Engineer: A binder lysine reaches in among the aspartates of our target, a caspase domain protein from Lactobacillales.

The target sequence is: MENINETLYYFDSKGWMKTGRHNIGDDTYFFATSGERQTINRRALVLGETSTRAVPIEDVNAMEKVFNNQDFSEVVRFPDKTKSEIIAKMEELFKSSNESDVNYLYLTCHGGEDGTIAIGSDGQTFSGWELASLLKQYKGKFVVMLDCCYSGTIIDVGKPDKKVASKSEERFDEQAFLAGFSTGDVASKNGEMLDSKFLVLCASWKGEKSYSLVGVGSLATRYWAMGTGWDPLQNRMISPMADTNTNGKITLEELYQYSYPLVLEDASQIHEEQHVSVYPKNSQFVLFQK

The starting 93-residue minibinder is: METKPEKLTRKFVKSIKKSFFIIPKDEEYDEEDYEEAKKLRKQFEKVLNKLEKKKMTKEDKKKLIKEGLKYSEDKDVESYEKIVEIVKKYLGE

Co-folded model of the target and the binder:
């Protein structure tokens, strides 16, 4: 890191000025195309359609608290709104986003087997494709945390096929037409994380229901919150359970790895299966930090 | 006459079955049953908080929940007695 004319730049060992997102030491930085360091602003929008008891308002409360425990420039709680109101709020909140920024969208609602997201208060829905298309209009990265039935459909993640179809599914995955969120992957260079616009956690595989614990909240949301250091059941701060290497940072992969077995175990109590899914796989992108 | 540990045990076993009630997110649930389960969940949390204030270990909490769920399924007297034993350990004699 070099300070030139009171502006921070980053040069490699060959003297080349670097641009984009880079991990330097324990921190992540963004350098504009000019080479100048650019501030990384983070924003969150917390959505829920909680008209039925199976989709609990406690999910919204938990994630609002999780985001408020972070150093975000803005956290917006926006449950039980119409689709039009949600689109307007996304425009209001995200129109000023820069390439350096990271925007978080949490949704808890009903979901359809075809990947529909029933987030609108009067039964209005998004498809995964429609939602991704709307978010693609704004600069920066989007962290999407979707807690609904069949949510893995939006990233085309489901039960592994023991046939060679897993390799065929890899080739089929070059198509983002169904999911909308699983496109645009770029291999990381010089410590830059995977350059996907979308970083996605889903409560389930495709073809699979998601579940909630009466009086507490949705299974996936509970463990995502506990992973970051918030216990929505006890309504208190705890050690961030997903931070397995105790570095104070929680990557997408760490949160996935923490929540996956716990959600699966809880669903097994009623002889069901629920598998958290993630896109992109093995991402070291830092979602939350102390 | 019911002792303090026996009273707390009764509240615990009454509340535990519905406190771990997991339901699909795509289905409606009967409002009365949901509100009863939510009420019993709060009672369950109050019981656990009393024992945790007495420094109940993680191991004893796990045993308490295991035996409580077993009792709620089959009314096994041995499970009930194990619950009372744990509660007595922390409420004192």
């Amino acid at each position: 890191m070099e300070n030139i004319n009171e502006t921070l730049y980053y040069f490699d060992s060959k003297g080349w000025m670097k641009t984009g997102r880079h991990n330097i030491g324990d921190d992540t930085y963004f350098f504009a195309t000019s080479g100048e360091r650019q501030t990384i602003n983070r924003r969150a929008l917390v959505l829920g359609e909680t008209s039925t008891r199976a989709v609990p308002i406690e999910d919204v409360n938990a994630m609002e608290k999780v985001f408020n425990n972070q150093d975000f420039s803005e956290v917006v709680r926006f449950p039980d709104k119409t689709k039009s109101e949600i689109i307007a709020k996304m425009e209001e909140l995200f129109k000023s986003s820069n390439e350096s920024d990271v925007n978080y969208l949490y949704l808890t609602c009903h979901g359809g087997e075809d990947g529909t997201i029933a987030i609108g208060s009067d039964g209005q829905t998004f498809s995964g494709w429609e939602l991704a298309s709307l978010l693609k209009q704004y600069k920066g990265k989007f962290v999407v945390m979707l807690d609904c039935c069949y949510s893995g459909t939006i990233i085309d993640v489901g039960k592994p096929d023991k046939k060679v179809a897993s390799k065929s599914e890899e080739r089929f995955d070059e198509q983002a037409f169904l999911a909308g969120f699983s496109t645009g992957d770029v291999a990381s260079k010089n410590g830059e994380m995977l350059d996907s616009k979308f970083l996605v956690l889903c409560a389930s595989w495709k073809g699979e229901k998601s579940y909630s614990l009466v009086g507490v909240g949705s299974l996936a949301t509970r463990y995502w919150a506990m992973g970051t250091g918030w216990d929505p059941l006890q309504n208190r701060m705890i050690s961030p359970m997903a931070d397995t290497n105790t570095n104070g940072k929680i990557t997408l992969e760490e949160l996935y790895q923490y929540s996956y077995p716990l959600v699966l175990e809880d669903a097994s109590q009623i002889h069901e299966e629920q598998h958290v899914s993630v896109y992109p796989k093995n991402s070291q992108f830092v979602l939350f930090q102390k | 006459m019911e002792t303090k540990p026996e009273k707390l045990t009764r509240k615990f076993v009454k509340s535990i079955k519905k406190s771990f009630f997991i339901i699909p997110k795509d289905e409606e649930y009967d409002e009365e049953d949901y509100e009863e389960a939510k009420k019993l969940r709060k009672q369950f949390e109050k019981v656990l908080n009393k024992l945790e204030k007495k420094k109940m270990t993680k191991e004893d909490k796990k045993k308490l929940i295991k035996e409580g769920l077993k009792y709620s399924e089959d009314k096994d007297v041995e499970s009930y007695e194990k619950i009372v034993e744990i509660v007595k350990k922390y409420l004192g004699e």

Analyst: That is Lys25, which forms salt bridges with target Asp59 and Asp147. Just before it, the binder's backbone pairs with target Ser212 and Val214. All structures and binding changes here are computed, not measured.

Engineer: What happens on swapping binder glutamate 27 to arginine and tyrosine 34 to threonine?

Analyst: The pair is predicted to weaken binding. Binder Tyr34 rests against target Arg53 and Val214, which threonine may be too short to reach. The candidate has no reliable pose, however, and either swap could be responsible.

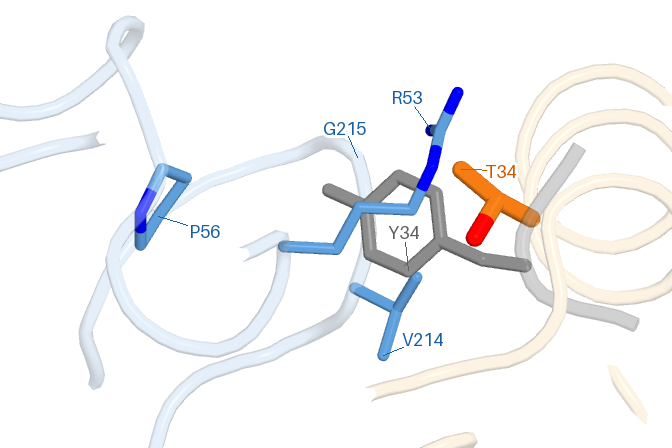
Tyrosine 34 to threonine, with the old side chain gray, the new one orange, and target residues including Arg53 and Val214 blue. In every panel, a dashed line is a polar contact in that particular model; some don't hold up in repeat predictions, and the text doesn't count them.

Engineer: And serine 19 to valine with isoleucine 23 to phenylalanine?

Analyst: That candidate is less likely to bind, by the model. Binder Ser19 grazes target Leu213, while Ile23 fits against target Ala54 and Val214. A ring might crowd that spot, but the new placement is too uncertain to tell.

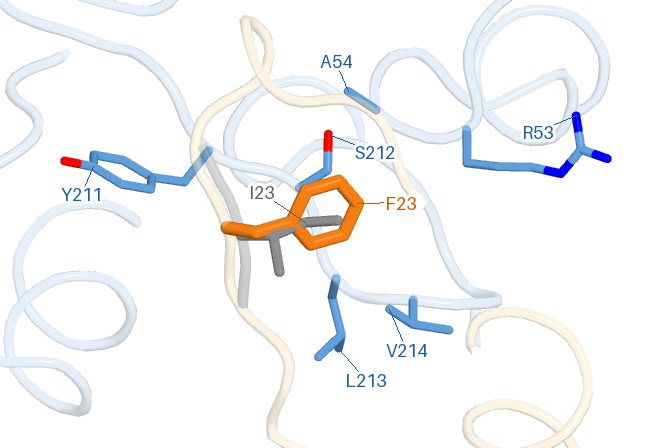
Isoleucine 23 to phenylalanine, near target Ala54, Ser212 and Val214.

Engineer: What about isoleucine 23 to arginine?

Analyst: It is predicted to strengthen binding greatly, and becomes the running best. Arginine keeps the backbone hydrogen bond to target Ser212 but gives up isoleucine's packing. Meanwhile, binder Tyr29 meets target Val214 and binder Arg41 meets target Leu213, as some other contacts lapse. The benefit may come from this resettling.

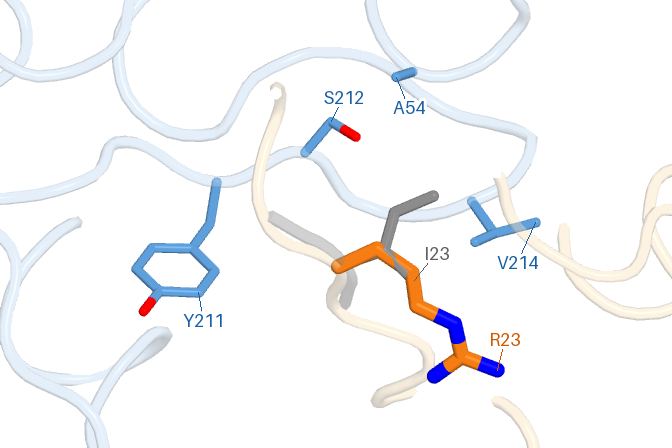
Isoleucine 23 to arginine, with target Ala54, Ser212 and Val214.

Engineer: From there, lysine 46 to proline and lysine 62 to arginine?

Analyst: Predicted binding weakens sharply, and no dependable pose emerges. Binder Lys46 touches target Gln234 from the binder's second helix, which proline could disrupt, though this pair cannot establish that.

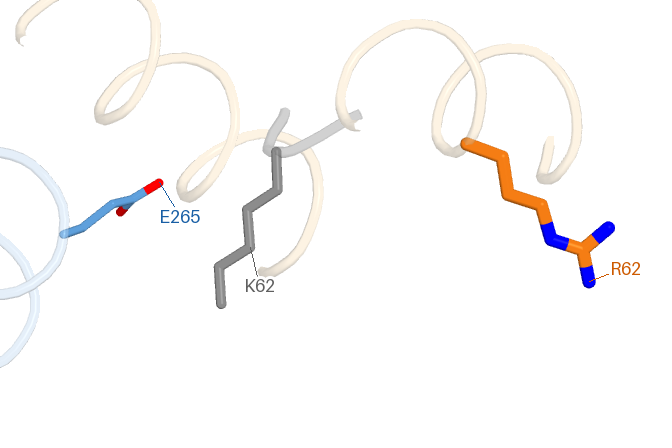
Lysine 62 to arginine, overlaid on the earlier pose beside target Glu265.

Engineer: How about isoleucine 22 to valine with proline 24 to histidine?

Analyst: By the model, binding is far less likely. Both original residues lie against target Tyr211, and Ile22 also reaches target Asp266 and Ile270. The swaps may spoil the strand's fit, although the candidate cannot be placed with confidence.

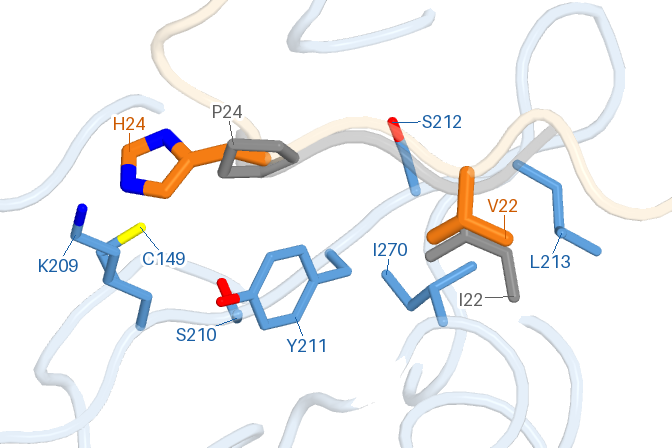
Isoleucine 22 to valine and proline 24 to histidine, near target Tyr211 and Ile270.

Engineer: Lysine 38 to leucine?

Analyst: This swap is predicted to weaken binding greatly. Lysine lies against target Gly215, which leucine only brushes, and binder Tyr29 and Glu31 lose contacts with target Arg53. A long, positive side chain may help seat this region.

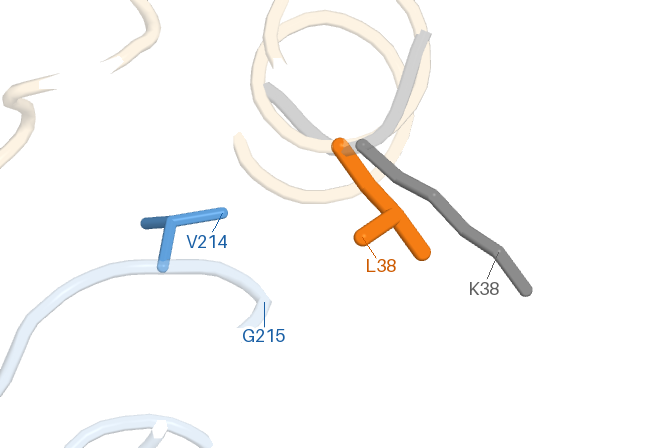
Lysine 38 to leucine near target Val214 and Gly215, with the old binder overlaid on the new pose.

Engineer: And lysine 38 to glutamate with lysine 46 to leucine?

Analyst: The model makes that much less likely to bind. Glutamate hardly reaches target Gly215, and leucine loses the contact with target Gln234. This fits a preference for lysine at 38, though both swaps may contribute.

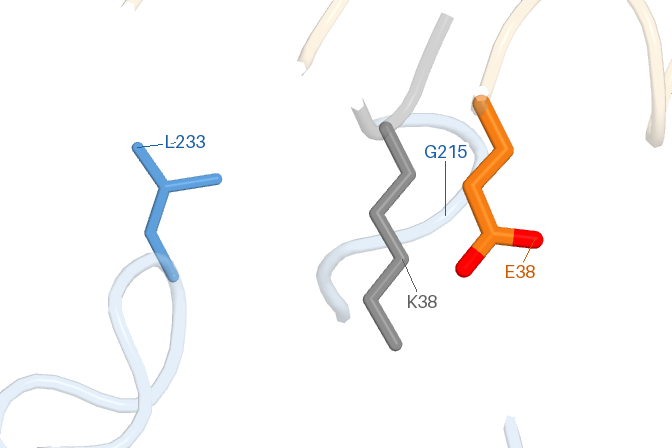
Lysine 38 to glutamate, with target Gly215 and Leu233.

Engineer: What of serine 19 to glycine and phenylalanine 21 to leucine?

Analyst: Binding is predicted to weaken substantially. Leucine preserves the packing and backbone bond with target Val214, but neighbouring binder Phe20 loses target Gln269. Glycine may loosen the end of the binder's first helix.

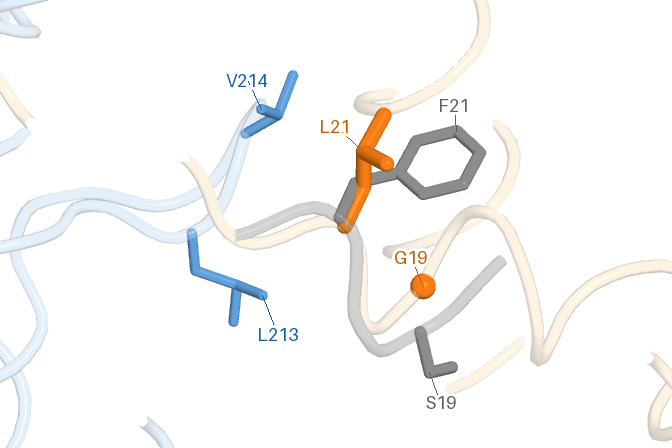
Serine 19 to glycine and phenylalanine 21 to leucine, beside target Leu213 and Val214.

Engineer: Lysine 62 to histidine?

Analyst: Predicted binding is about the same, so the running best stays. Histidine hydrogen-bonds to target Glu265, which lysine only skims, but that bond may merely replace bonds to water.

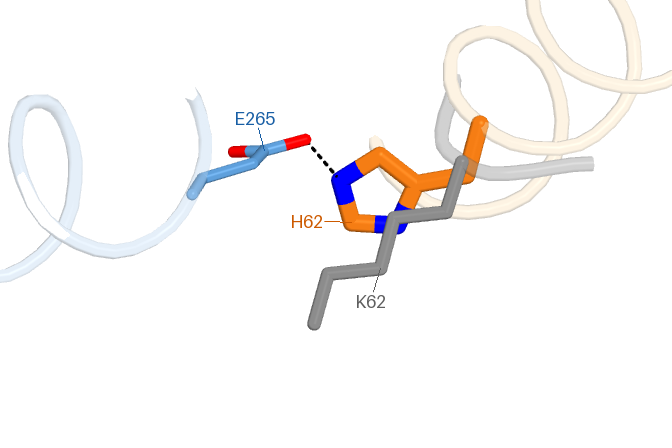
Lysine 62 to histidine, beside target Glu265.

Engineer: Phenylalanine 20 to tyrosine with phenylalanine 21 to leucine?

Analyst: Together they are predicted to strengthen binding, and both carry forward. Tyr20 still touches target Gln269 and Leu21 still holds target Val214, so the contacts don't explain the gain. Leucine is evidently tolerated, which casts suspicion on the earlier glycine.

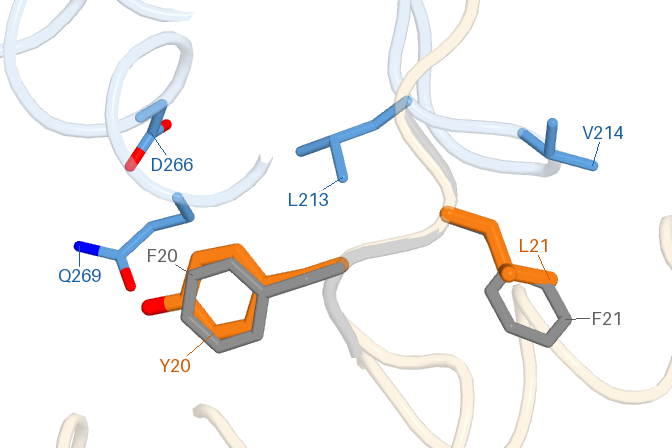
Phenylalanine 20 to tyrosine and phenylalanine 21 to leucine, with target Val214, Asp266 and Gln269.

Engineer: What does lysine 62 to arginine do alone?

Analyst: It leaves predicted binding essentially unchanged and is not kept, despite a new salt bridge with target Glu265. That points to proline as the likelier problem in the earlier pairing.

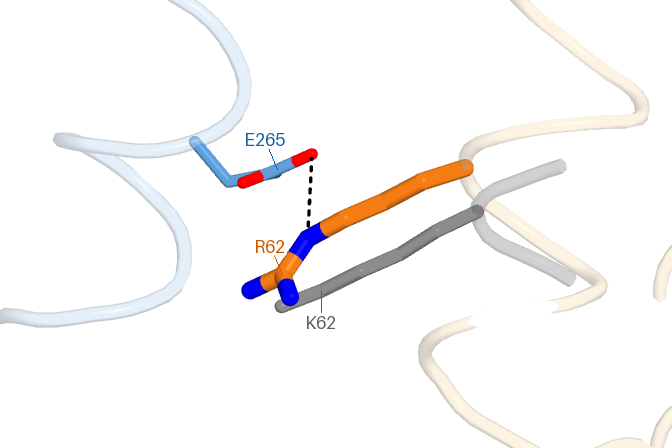
Lysine 62 to arginine, beside target Glu265.

Engineer: Glutamate 45 to asparagine with lysine 62 to leucine?

Analyst: This candidate is more likely to bind, by the model, and becomes the running best. Asparagine gives up a salt bridge with target Arg222, but removes a negative charge near target Asp231 and bonds to the backbone of target Leu233. Leucine finds a hydrophobic partner in target Leu262. Binder Tyr20 also moves from target Gln269 to Leu213 and Arg222. Any of these could help, so neither swap gets sole credit.

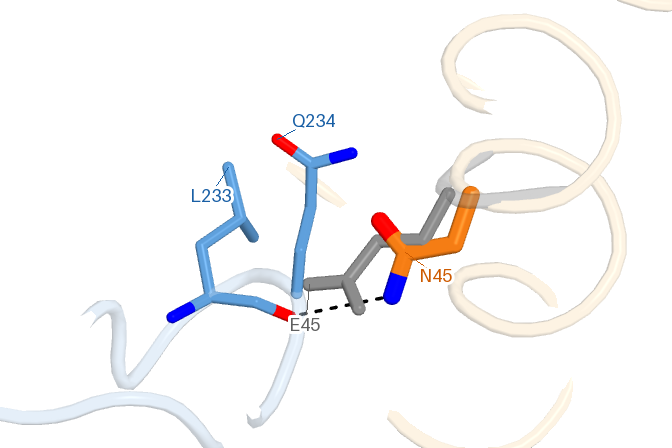
Glutamate 45 to asparagine near target Leu233 and Gln234, with the old binder overlaid on the new pose.

Engineer: How about tyrosine 29 to phenylalanine and asparagine 49 to arginine?

Analyst: They are predicted to weaken binding severely. Phenylalanine retains the packing against target Arg53 and Val214. Binder Asn49 hydrogen-bonds to target Gln234 and Arg236, whereas arginine brings a like charge beside Arg236. Repulsion is plausible, though the missing tyrosine hydroxyl may also matter.

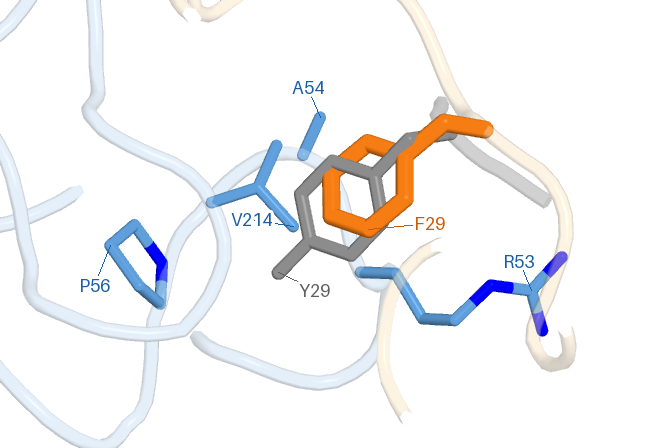
Tyrosine 29 to phenylalanine, with target Arg53 and Val214.

Engineer: Arginine 41 to asparagine?

Analyst: Binding becomes far less likely, by the model. Arginine stretches across target Gly215, Val216 and Leu233, bonding to the backbone at Val214 and Gly215. Asparagine keeps the Val214 bond and touches target Leu213, but the pose shifts and binder Tyr20 loses target Leu213 and Arg222. Arginine's reach probably braces the arrangement.

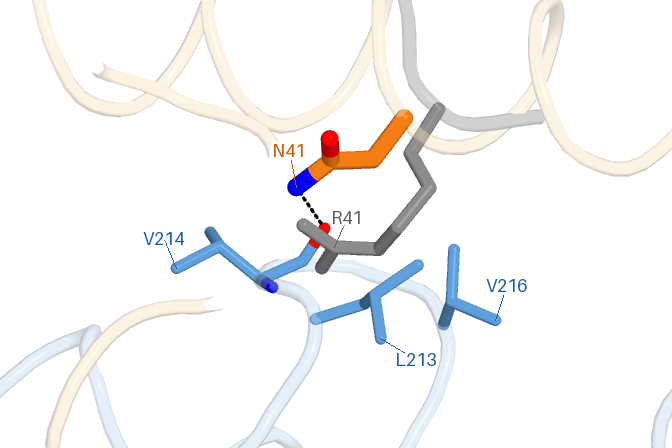
Arginine 41 to asparagine near target Leu213, Val214 and Val216, with the old binder overlaid on the new pose.

Engineer: Leucine 21 to glutamine with arginine 23 to tyrosine?

Analyst: Much weaker binding is predicted, with no trustworthy pose. Both original residues pair with the target backbone and cover target Val214. Polar glutamine may suit that valine poorly, and a ring at 23 is again suspect, but neither swap is isolated.

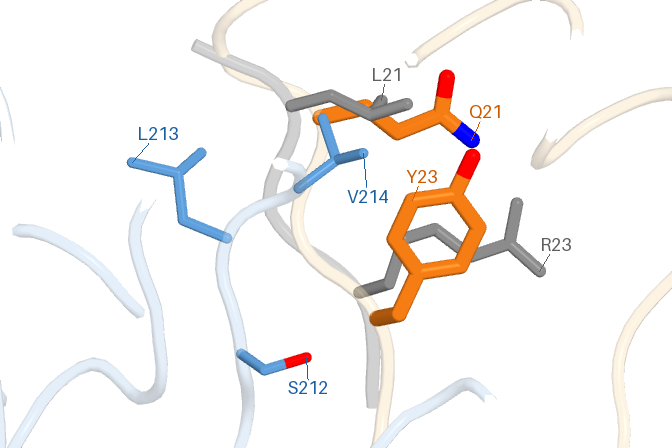
Leucine 21 to glutamine and arginine 23 to tyrosine, along target Ser212, Leu213 and Val214.

Engineer: And lysine 58 to phenylalanine with leucine 62 to arginine?

Analyst: These are predicted to strengthen binding, and both are kept. Phenylalanine retains lysine's contact with target Met241 and adds Leu262, a hydrophobic patch suited to a ring. Arginine still lies against target Leu262 and forms a salt bridge with target Glu265, while binder Lys66 loses its own. The ring may supply the gain, but the swaps arrive together.

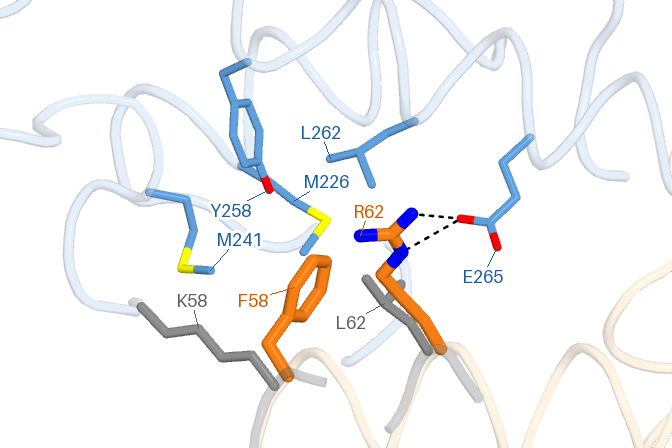
Lysine 58 to phenylalanine and leucine 62 to arginine, with target Met241, Leu262 and Glu265.

Engineer: Which design is best overall?

Analyst: That candidate, which by the model is far more likely to bind than the start and has a confidently predicted interface. It carries Tyr20, Leu21, Arg23, Asn45, Phe58 and Arg62.

Its sequence is: METKPEKLTRKFVKSIKKSYLIRPKDEEYDEEDYEEAKKLRKQFNKVLNKLEKKKMTFEDKRKLIKEGLKYSEDKDVESYEKIVEIVKKYLGE

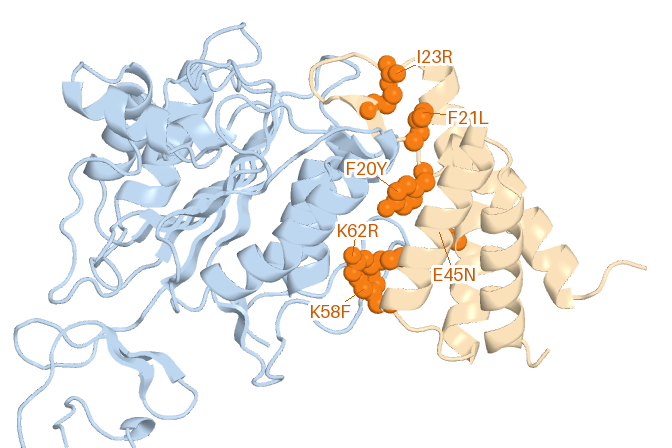
The final complex, with the target pale blue, the binder pale orange and side chains that differ from the start as orange spheres.

Engineer: So what does this target want from a binder?

Analyst: The predictions favor backbone pairing with target Ser212 and Val214, with binder Leu21, Ile22 and Pro24 supplying nonpolar packing and arginine at 23. Binder Lys25 sits between the target aspartates, though no swap tests it. Binder Tyr20 offers a ring and hydroxyl to target Arg222 and Asp266, while binder Tyr29 and Tyr34 cover target Val214.

Along the binder's helices, they favor long, positive side chains at 38 and 41, neutral hydrogen bonders at 45 and 49, and a ring at 58 with arginine at 62 over target Leu262. They argue against shortening 38 or 41 and, less certainly because the swaps are paired, against rings at 23, glycine at 19, proline at 46 and a positive charge at 49 facing target Arg236.